# Mutating a nanobody against an HTH arsR-type protein

A helical tyrosine, offering both an aromatic face and a hydroxyl, is the landmark of this site on a bacterial HTH arsR-type domain-containing protein. The rest of the site mixes aliphatic, polar and charged side chains. All structures and changes in binding described here are computed predictions, and none is measured.

Target sequence: MTKKIAKSSKQTKEIYQRNAEIYKLLANPIRLEILDILKDREVSLDELSERVGIRKPNTSQHLAILRYLKVVTVRKEGQKAFYKIVDKRITEPSKILQKLWGNKSF

Starting nanobody: QVQLQESGGGLVQAGGSLRLSCVASGRTLGPTEDVWFRQAPGKERKFVAAIVGSSTMYAESVKGRFTISRDNAKNTVHLQMNSLKPEDTAVYYCHSFIFSTRGEYWGKGTQVTVSS

Here is the predicted structure of the unmutated complex.
């Protein structure tokens, strides 16, 4: 009983640690915007760069972080790269925050 | 007007250590996200480690061997690389994102070569 409870508590703490790491890398306004753009369809690097309003190399670096987190995948077609969100539910926390604090200053 | 300069790269034997530094010059940056990437010859640039405040994150391939840290007084980000392997051979780039301005800055890279 006691060892089983301690093992379960350790597994729960590891989940919080992993989730906190994910949140830290998602807590960037550029990456949140990229995910919102990707929520509905696959989008090219060129279009992402244009819509976010930053240069392609910077956009590509943000996408590399999102790929490391496994929340975005890439498909290569010749020299073009197309990005797709793995699960659009990753964008729901931002929607909740907007509903709760969208018009408030900190 | 922010410029990043990496240093600390070089040639090292497998099992050895190097400490990379990324110094930001110019204006005080305020809160930042700082990321090390690396790019091996013929490969795409890959995430290595990130720091935001006291929070850190590492690629699985370097976890336990590399440590990222930030010296706010010197506007410097460090990457301590221990137990180096030949597969760590790459040009290492620092990148800084400034939350208040959304400014993004890159270093020019520093070569790390790990011989077997």
């Amino acid at each position: 009983m006691t060892k089983k409870i301690a093992k379960s508590s350790k597994q729960t703490k590891e989940i919080y640690q992993r989730n906190a790491e994910i949140y830290k890398l998602l807590a960037n306004p550029i990456r949140l915007e990229i995910l919102d753009i990707l929520k509905d369809r696959e989008v090219s690097l060129d279009e992402l760069s244009e819509r976010v309003g930053i240069r392609k190399p910077n956009t590509s670096q943000h996408l590399a972080i999102l790929r490391y987190l496994k929340v975005v995948t890439v498909r290569k077609e010749g020299q073009k790269a197309f990005y797709k969100i793995v699960d659009k539910r990753i964008t729901e926390p931002s929607k909740i925050l907007q509903k709760l604090w969208g018009n408030k200053s900190f | 007007q922010v410029q990043l300069q990496e240093s600390g790269g070089g040639l090292v034997q497998a099992g050895g250590s190097l400490r990379l530094s990324c110094v930001a010059s110019g204006r005080t940056l305020g809160p930042t996200e700082d990321v090390w990437f690396r790019q091996a010859p013929g490969k795409e640039r890959k995430f290595v480690a990130a720091i935001v405040g006291s929070s850190t994150m590492y690629a699985e391939s370097v976890k336990g061997r590399f440590t990222i840290s930030r010296d706010n007084a010197k506007n410097t980000v460090h990457l301590q690389m221990n137990s180096l392997k030949p597969e760590d051979t790459a040009v290492y780039y620092c990148h800084s994102f400034i939350f208040s301005t959304r400014g993004e800055y890159w270093g020019k890279g520093t070569q790390v070569t790990v011989s077997s």

Residues are numbered sequentially along each chain, not by an antibody scheme. Each mutant is made from, and compared with, the current lead, meaning the best design so far.

## 1. Ser55Ile

Ser55, in the binder's CDR2, rests against target Lys24. With isoleucine here, predicted affinity falls, and the starting design remains the current lead. The new side chain cannot be placed reliably, so its contacts offer no explanation.

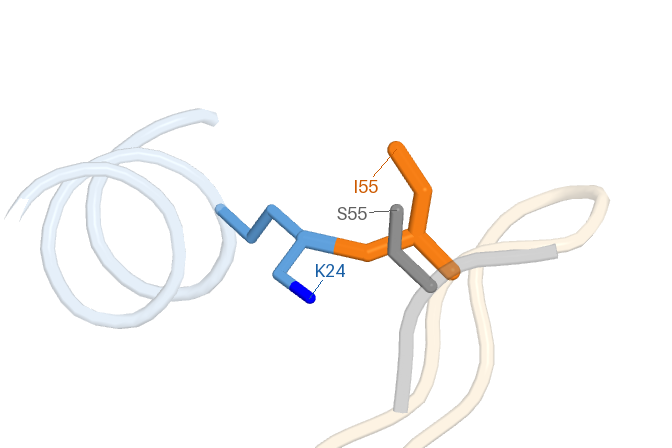
Ser55Ile beside target Lys24, with the old side chain gray, the new one orange and the target blue. Here and below, any dashes link polar atoms that lie close in one sampled model; the discussion ignores those that don't recur across predictions.

## 2. Met57Tyr

Met57, also in CDR2, lies against target Glu21 and Leu25. The tyrosine mutant is far more likely to bind, by the model, and becomes the current lead. Tyr57 keeps both contacts, reaches target Tyr68 and hydrogen-bonds to the side chain and backbone of Glu21. Its ring probably suits the nonpolar surface of Leu25 and Tyr68, while its hydroxyl supplies bonds that methionine does not.

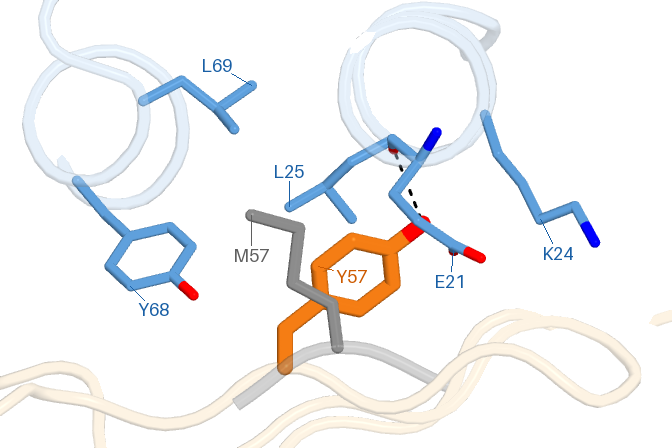
Met57Tyr among target Glu21, Leu25 and Tyr68.

## 3. Phe97His

Phe97 in CDR3 contacts target Asn28, Pro29 and Ile30. Predicted affinity falls sharply with histidine. His97 hydrogen-bonds to Asn28 but leaves Pro29 and Ile30, and binder Glu104 loses its packing against target Asn58 and His62. A polar bond seems a poor exchange for the larger, hydrophobic ring.

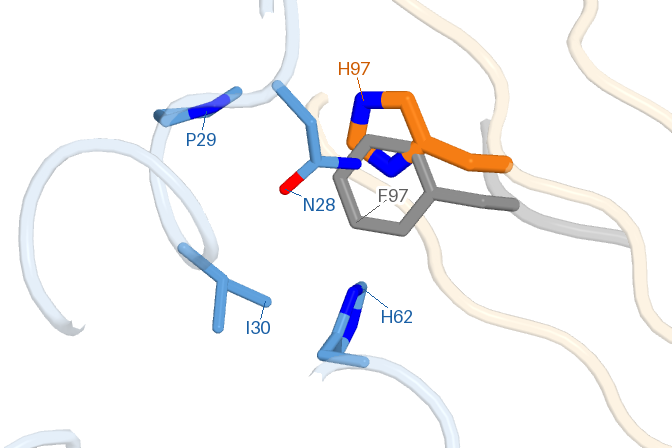
Phe97His with target Asn28, Pro29, Ile30 and His62.

## 4. Tyr57Asp

Aspartate replaces the binder tyrosine that spans target Glu21, Leu25 and Tyr68. By the model, this mutant is much less likely to bind. Asp57 still touches Glu21 and Leu25, but the hydrogen bonds and the Tyr68 contact disappear. Its negative charge sits close to that of Glu21, so repulsion probably compounds the loss.

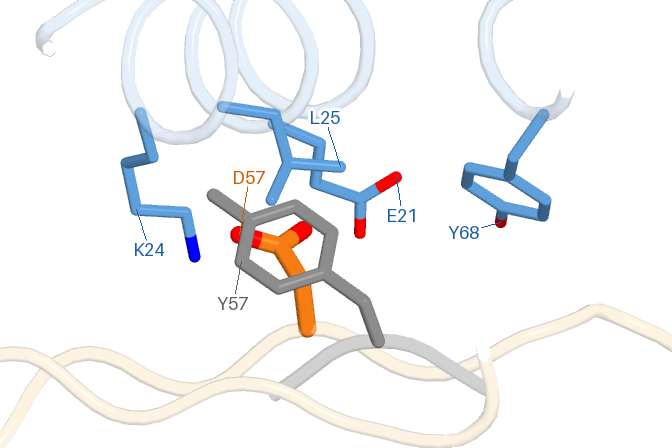
Tyr57Asp near target Glu21, Leu25 and Tyr68.

## 5. Tyr58Pro

Tyr58 in CDR2 hydrogen-bonds to target Tyr68 through its backbone. With proline, predicted affinity rises, and the mutation joins Met57Tyr in the current lead. The backbone bond persists, and binder Phe47 gains contact with target Ile65. Proline restricts backbone rotation and may steady this segment in a useful shape.

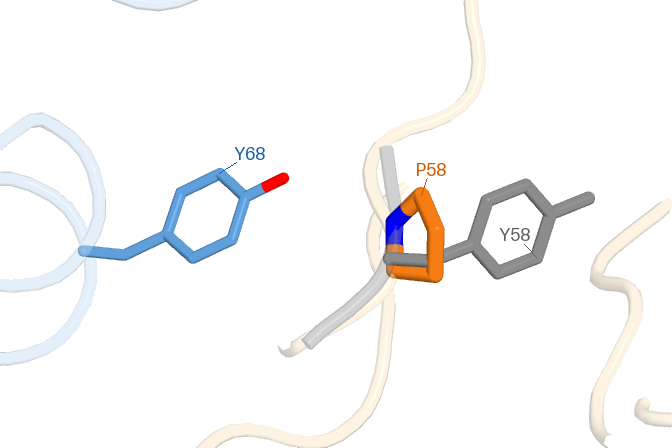
Tyr58Pro next to target Tyr68.

## 6. Tyr57Met

This mutation restores the original methionine where binder Tyr57 meets target Glu21, Leu25 and Tyr68. Predicted affinity falls. Met57 touches only Leu25, and neighboring Pro58 loses its backbone bond to the target. The tyrosine's wider reach appears to matter with proline beside it, too.

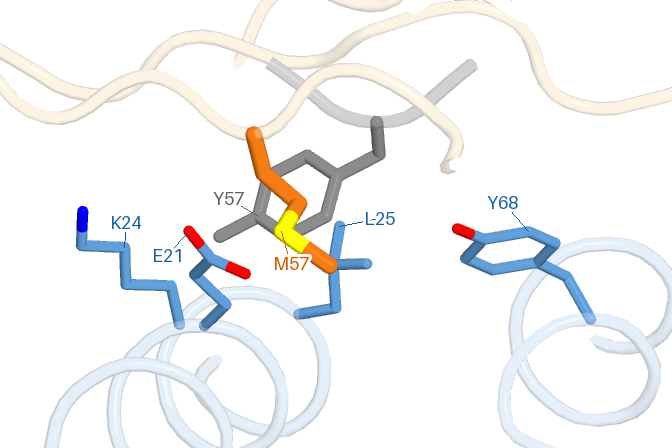
Tyr57Met with target Glu21, Leu25 and Tyr68.

## 7. Ser55Trp

In the current lead, Ser55 both touches and hydrogen-bonds to target Lys24. A tryptophan makes the nanobody far less likely to bind, by the model. Trp55 lies against Lys24 without the bond, and binder Tyr57 loses its bond to the backbone of target Glu21. The bulky indole may disturb the fit of CDR2.

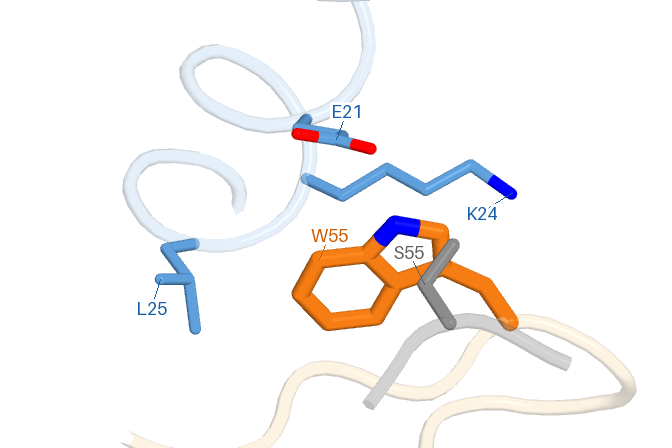
Ser55Trp beside target Glu21, Lys24 and Leu25.

## 8. Tyr57Ile

Binder Tyr57, which bonds to the backbone of target Glu21 and reaches Leu25 and Tyr68, becomes isoleucine. The result is a fall in predicted affinity. Ile57 contacts target Glu21, Lys24 and Leu25, but makes no hydrogen bond and misses Tyr68. Hydrophobicity alone apparently cannot replace tyrosine.

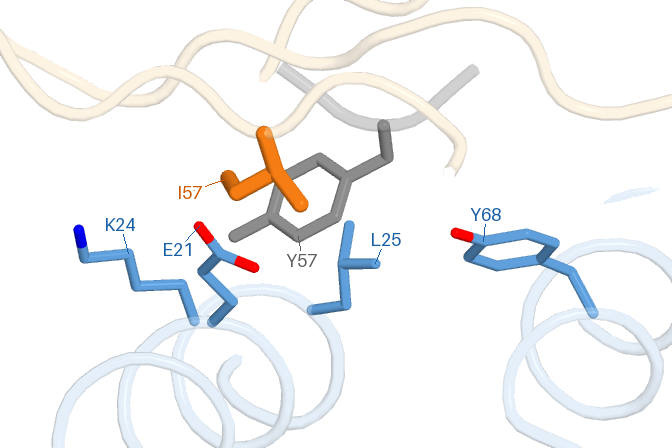
Tyr57Ile among target Glu21, Lys24, Leu25 and Tyr68.

## 9. Glu104His

Glu104 in CDR3 sits against target Asn58 and His62, hydrogen-bonding to the latter. The histidine mutant is more likely to bind, by the model, making the current lead Met57Tyr + Tyr58Pro + Glu104His. His104 retains the bond and the Asn58 contact and adds target Ile54. Elsewhere, binder Glu33 gains a bond to target Asn28. An imidazole plausibly suits this partly nonpolar patch better than a carboxylate does.

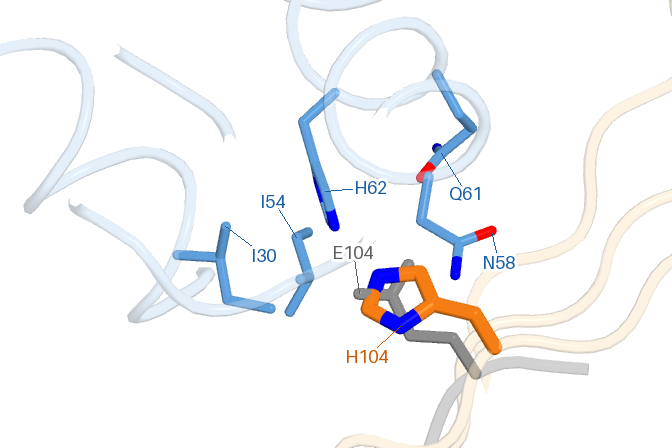
Glu104His with target Ile54, Asn58 and His62.

## 10. Phe97Val

Binder Phe97 now contacts target Asn28, Ile30 and His62. On substitution with valine, predicted affinity falls steeply. Val97 reaches only His62. Both valine and histidine lose Ile30, which suggests that the position needs a large nonpolar side chain to span the patch.

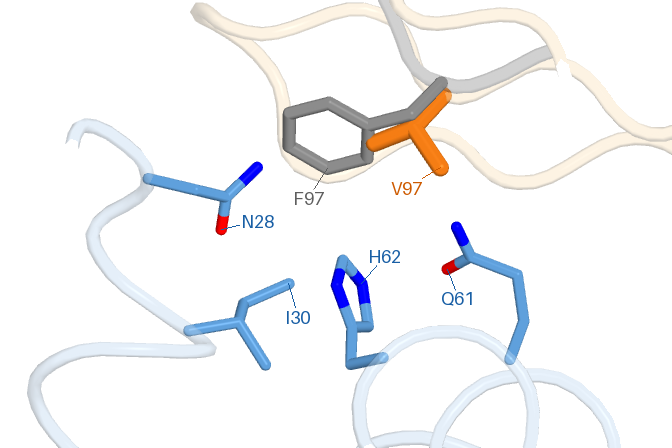
Phe97Val near target Asn28, Ile30 and His62.

## 11. Tyr57Gly

Glycine removes the binder side chain that bonds to target Glu21 and covers Leu25 and Tyr68. The model rates this mutant far less likely to bind. Gly57 only grazes target Lys24, and binder Ser55 loses its bond to that lysine. Lost packing is the likely cause, perhaps along with a more flexible backbone.

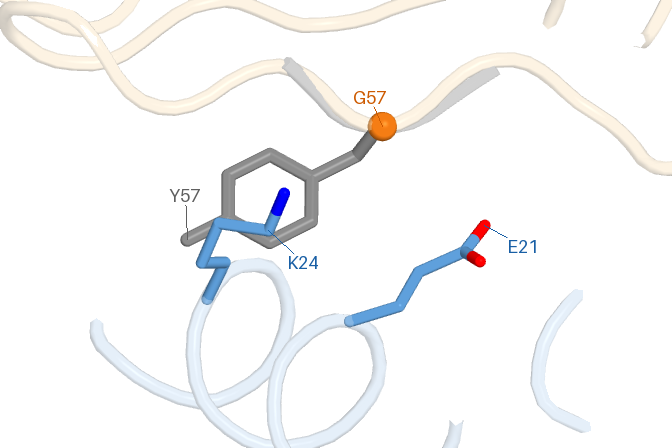
Tyr57Gly by target Glu21 and Lys24, with the old binder overlaid on the new pose.

## 12. Tyr57Val

Valine takes the place of binder Tyr57 against target Glu21, Leu25 and Tyr68. Predicted affinity falls. Val57 touches target Glu21, Lys24 and Leu25, without hydrogen bonds or contact with Tyr68. This remaining packing may explain why it costs less than glycine.

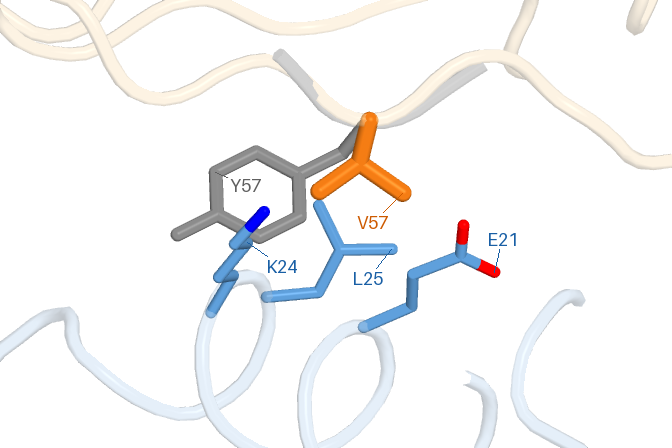
Tyr57Val by target Glu21, Lys24 and Leu25, with the old binder superposed on the new pose.

## 13. Ser55Leu

Binder Ser55 now hydrogen-bonds to both Glu21 and Lys24 of the target. With leucine, the nanobody is less likely to bind, by the model. Leu55 touches both residues but bonds to neither. Taken with isoleucine and tryptophan, this suggests that a small polar residue better suits these charged neighbors.

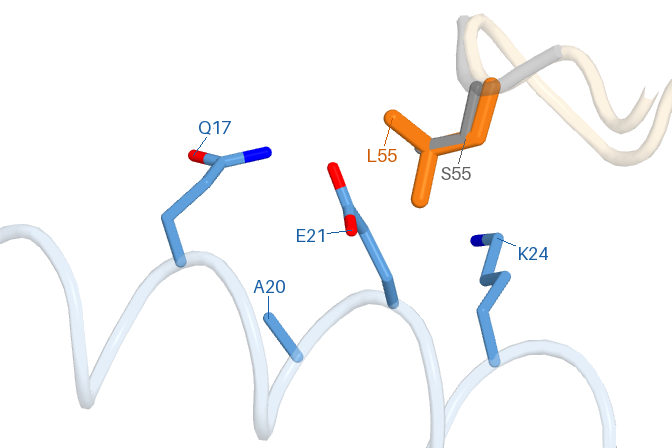
Ser55Leu with target Gln17, Ala20, Glu21 and Lys24.

## 14. His104Asp

Binder His104 contacts target Ile54 and Asn58 and bonds to His62. Predicted affinity falls when it becomes aspartate. Asp104 keeps Asn58 and the His62 bond but misses Ile54, as glutamate does. Since all three residues make that bond, histidine's advantage probably lies in reaching Ile54 or in lacking a negative charge.

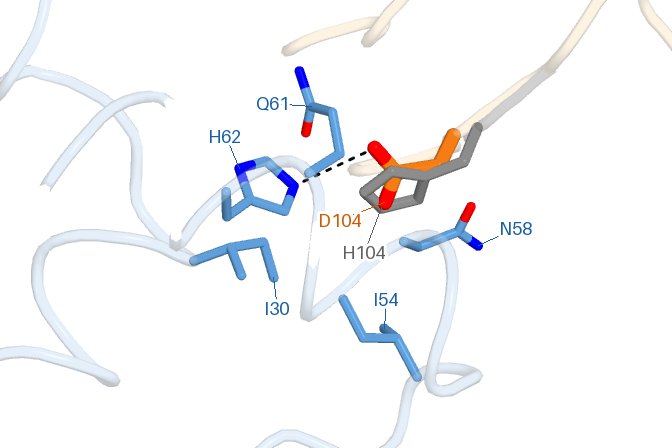
His104Asp near target Ile54, Asn58 and His62.

## 15. Phe99Arg

Phe99 in CDR3 leans on target Asn28. Arginine leaves predicted affinity essentially unchanged, and the current lead keeps phenylalanine. Arg99 hydrogen-bonds to the backbone of target Ala27 but approaches the positive charge of target Arg31. The two effects may cancel.

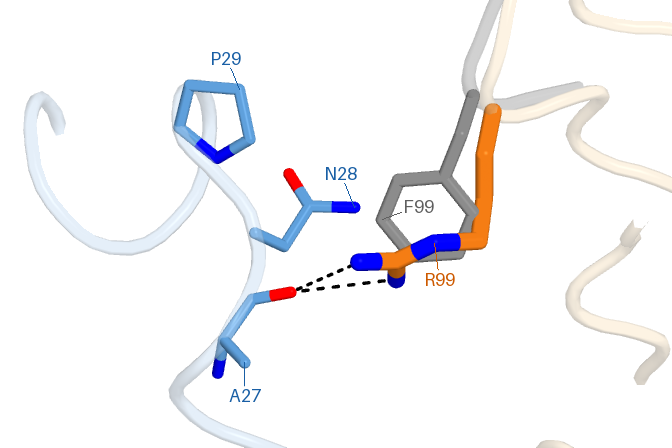
Phe99Arg beside target Ala27, Asn28 and Pro29.

## 16. Glu33Asp

Glu33 in CDR1 forms a salt bridge with target Arg31 and a hydrogen bond with Asn28. The aspartate mutant is much less likely to bind, by the model. Both interactions survive, so the local contacts do not explain the result. The shorter side chain may shift the nanobody, since binder Tyr57 loses its packing and backbone bond with target Glu21.

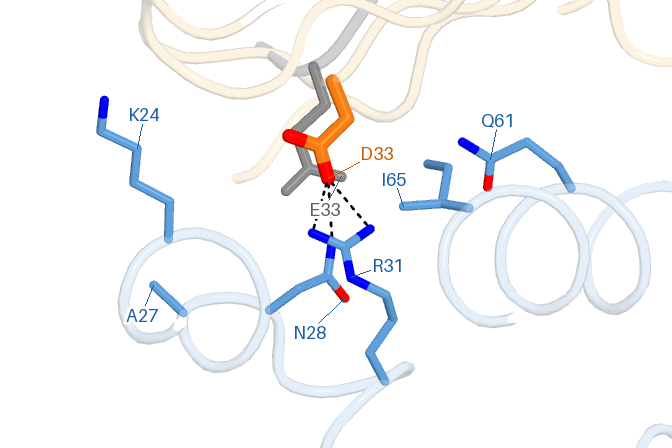
Glu33Asp with target Lys24, Asn28 and Arg31.

## 17. Tyr57Asn

Binder Tyr57, bonded to target Glu21 and touching Leu25 and Tyr68, changes to asparagine. Predicted affinity falls. Asn57 keeps the bond to the Glu21 backbone and contacts target Lys24 and Leu25, but loses Tyr68 and the bond to the Glu21 side chain. The amide seems to reproduce only part of tyrosine's role.

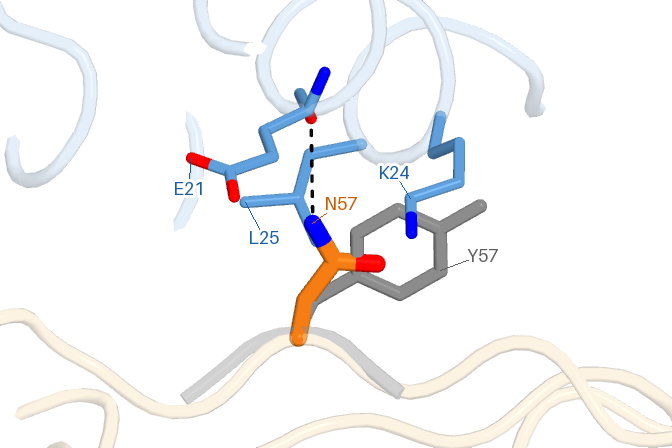
Tyr57Asn by target Glu21, Lys24 and Leu25, with the old binder overlaid on the new pose.

## The final design and what the target favors

The best design is Met57Tyr + Tyr58Pro + Glu104His. By the model, it is far more likely to bind than the starting nanobody, and its interface is predicted with confidence.

Final sequence: QVQLQESGGGLVQAGGSLRLSCVASGRTLGPTEDVWFRQAPGKERKFVAAIVGSSTYPAESVKGRFTISRDNAKNTVHLQMNSLKPEDTAVYYCHSFIFSTRGHYWGKGTQVTVSS

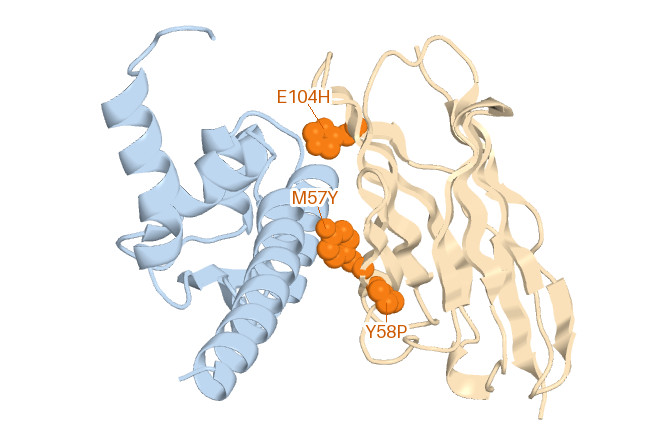
The final complex, with the target pale blue, the binder pale orange and the mutated side chains as orange spheres.

The predictions favor two aromatic anchors on the binder. Tyr57 covers target Leu25 and Tyr68 while hydrogen-bonding to Glu21, and Phe97 spans target Asn28, Ile30 and His62. They also favor proline at binder position 58, histidine at 104 to reach target Ile54, a small polar serine at 55 beside target Glu21 and Lys24, and the full length of glutamate at 33 opposite target Arg31. Position 99 accepts phenylalanine or arginine.

By the same predictions, a binder should avoid smaller residues at 57 and 97, above all aspartate or glycine at 57, as well as bulky hydrophobic residues at 55, acids at 104 and a shortened acid at 33.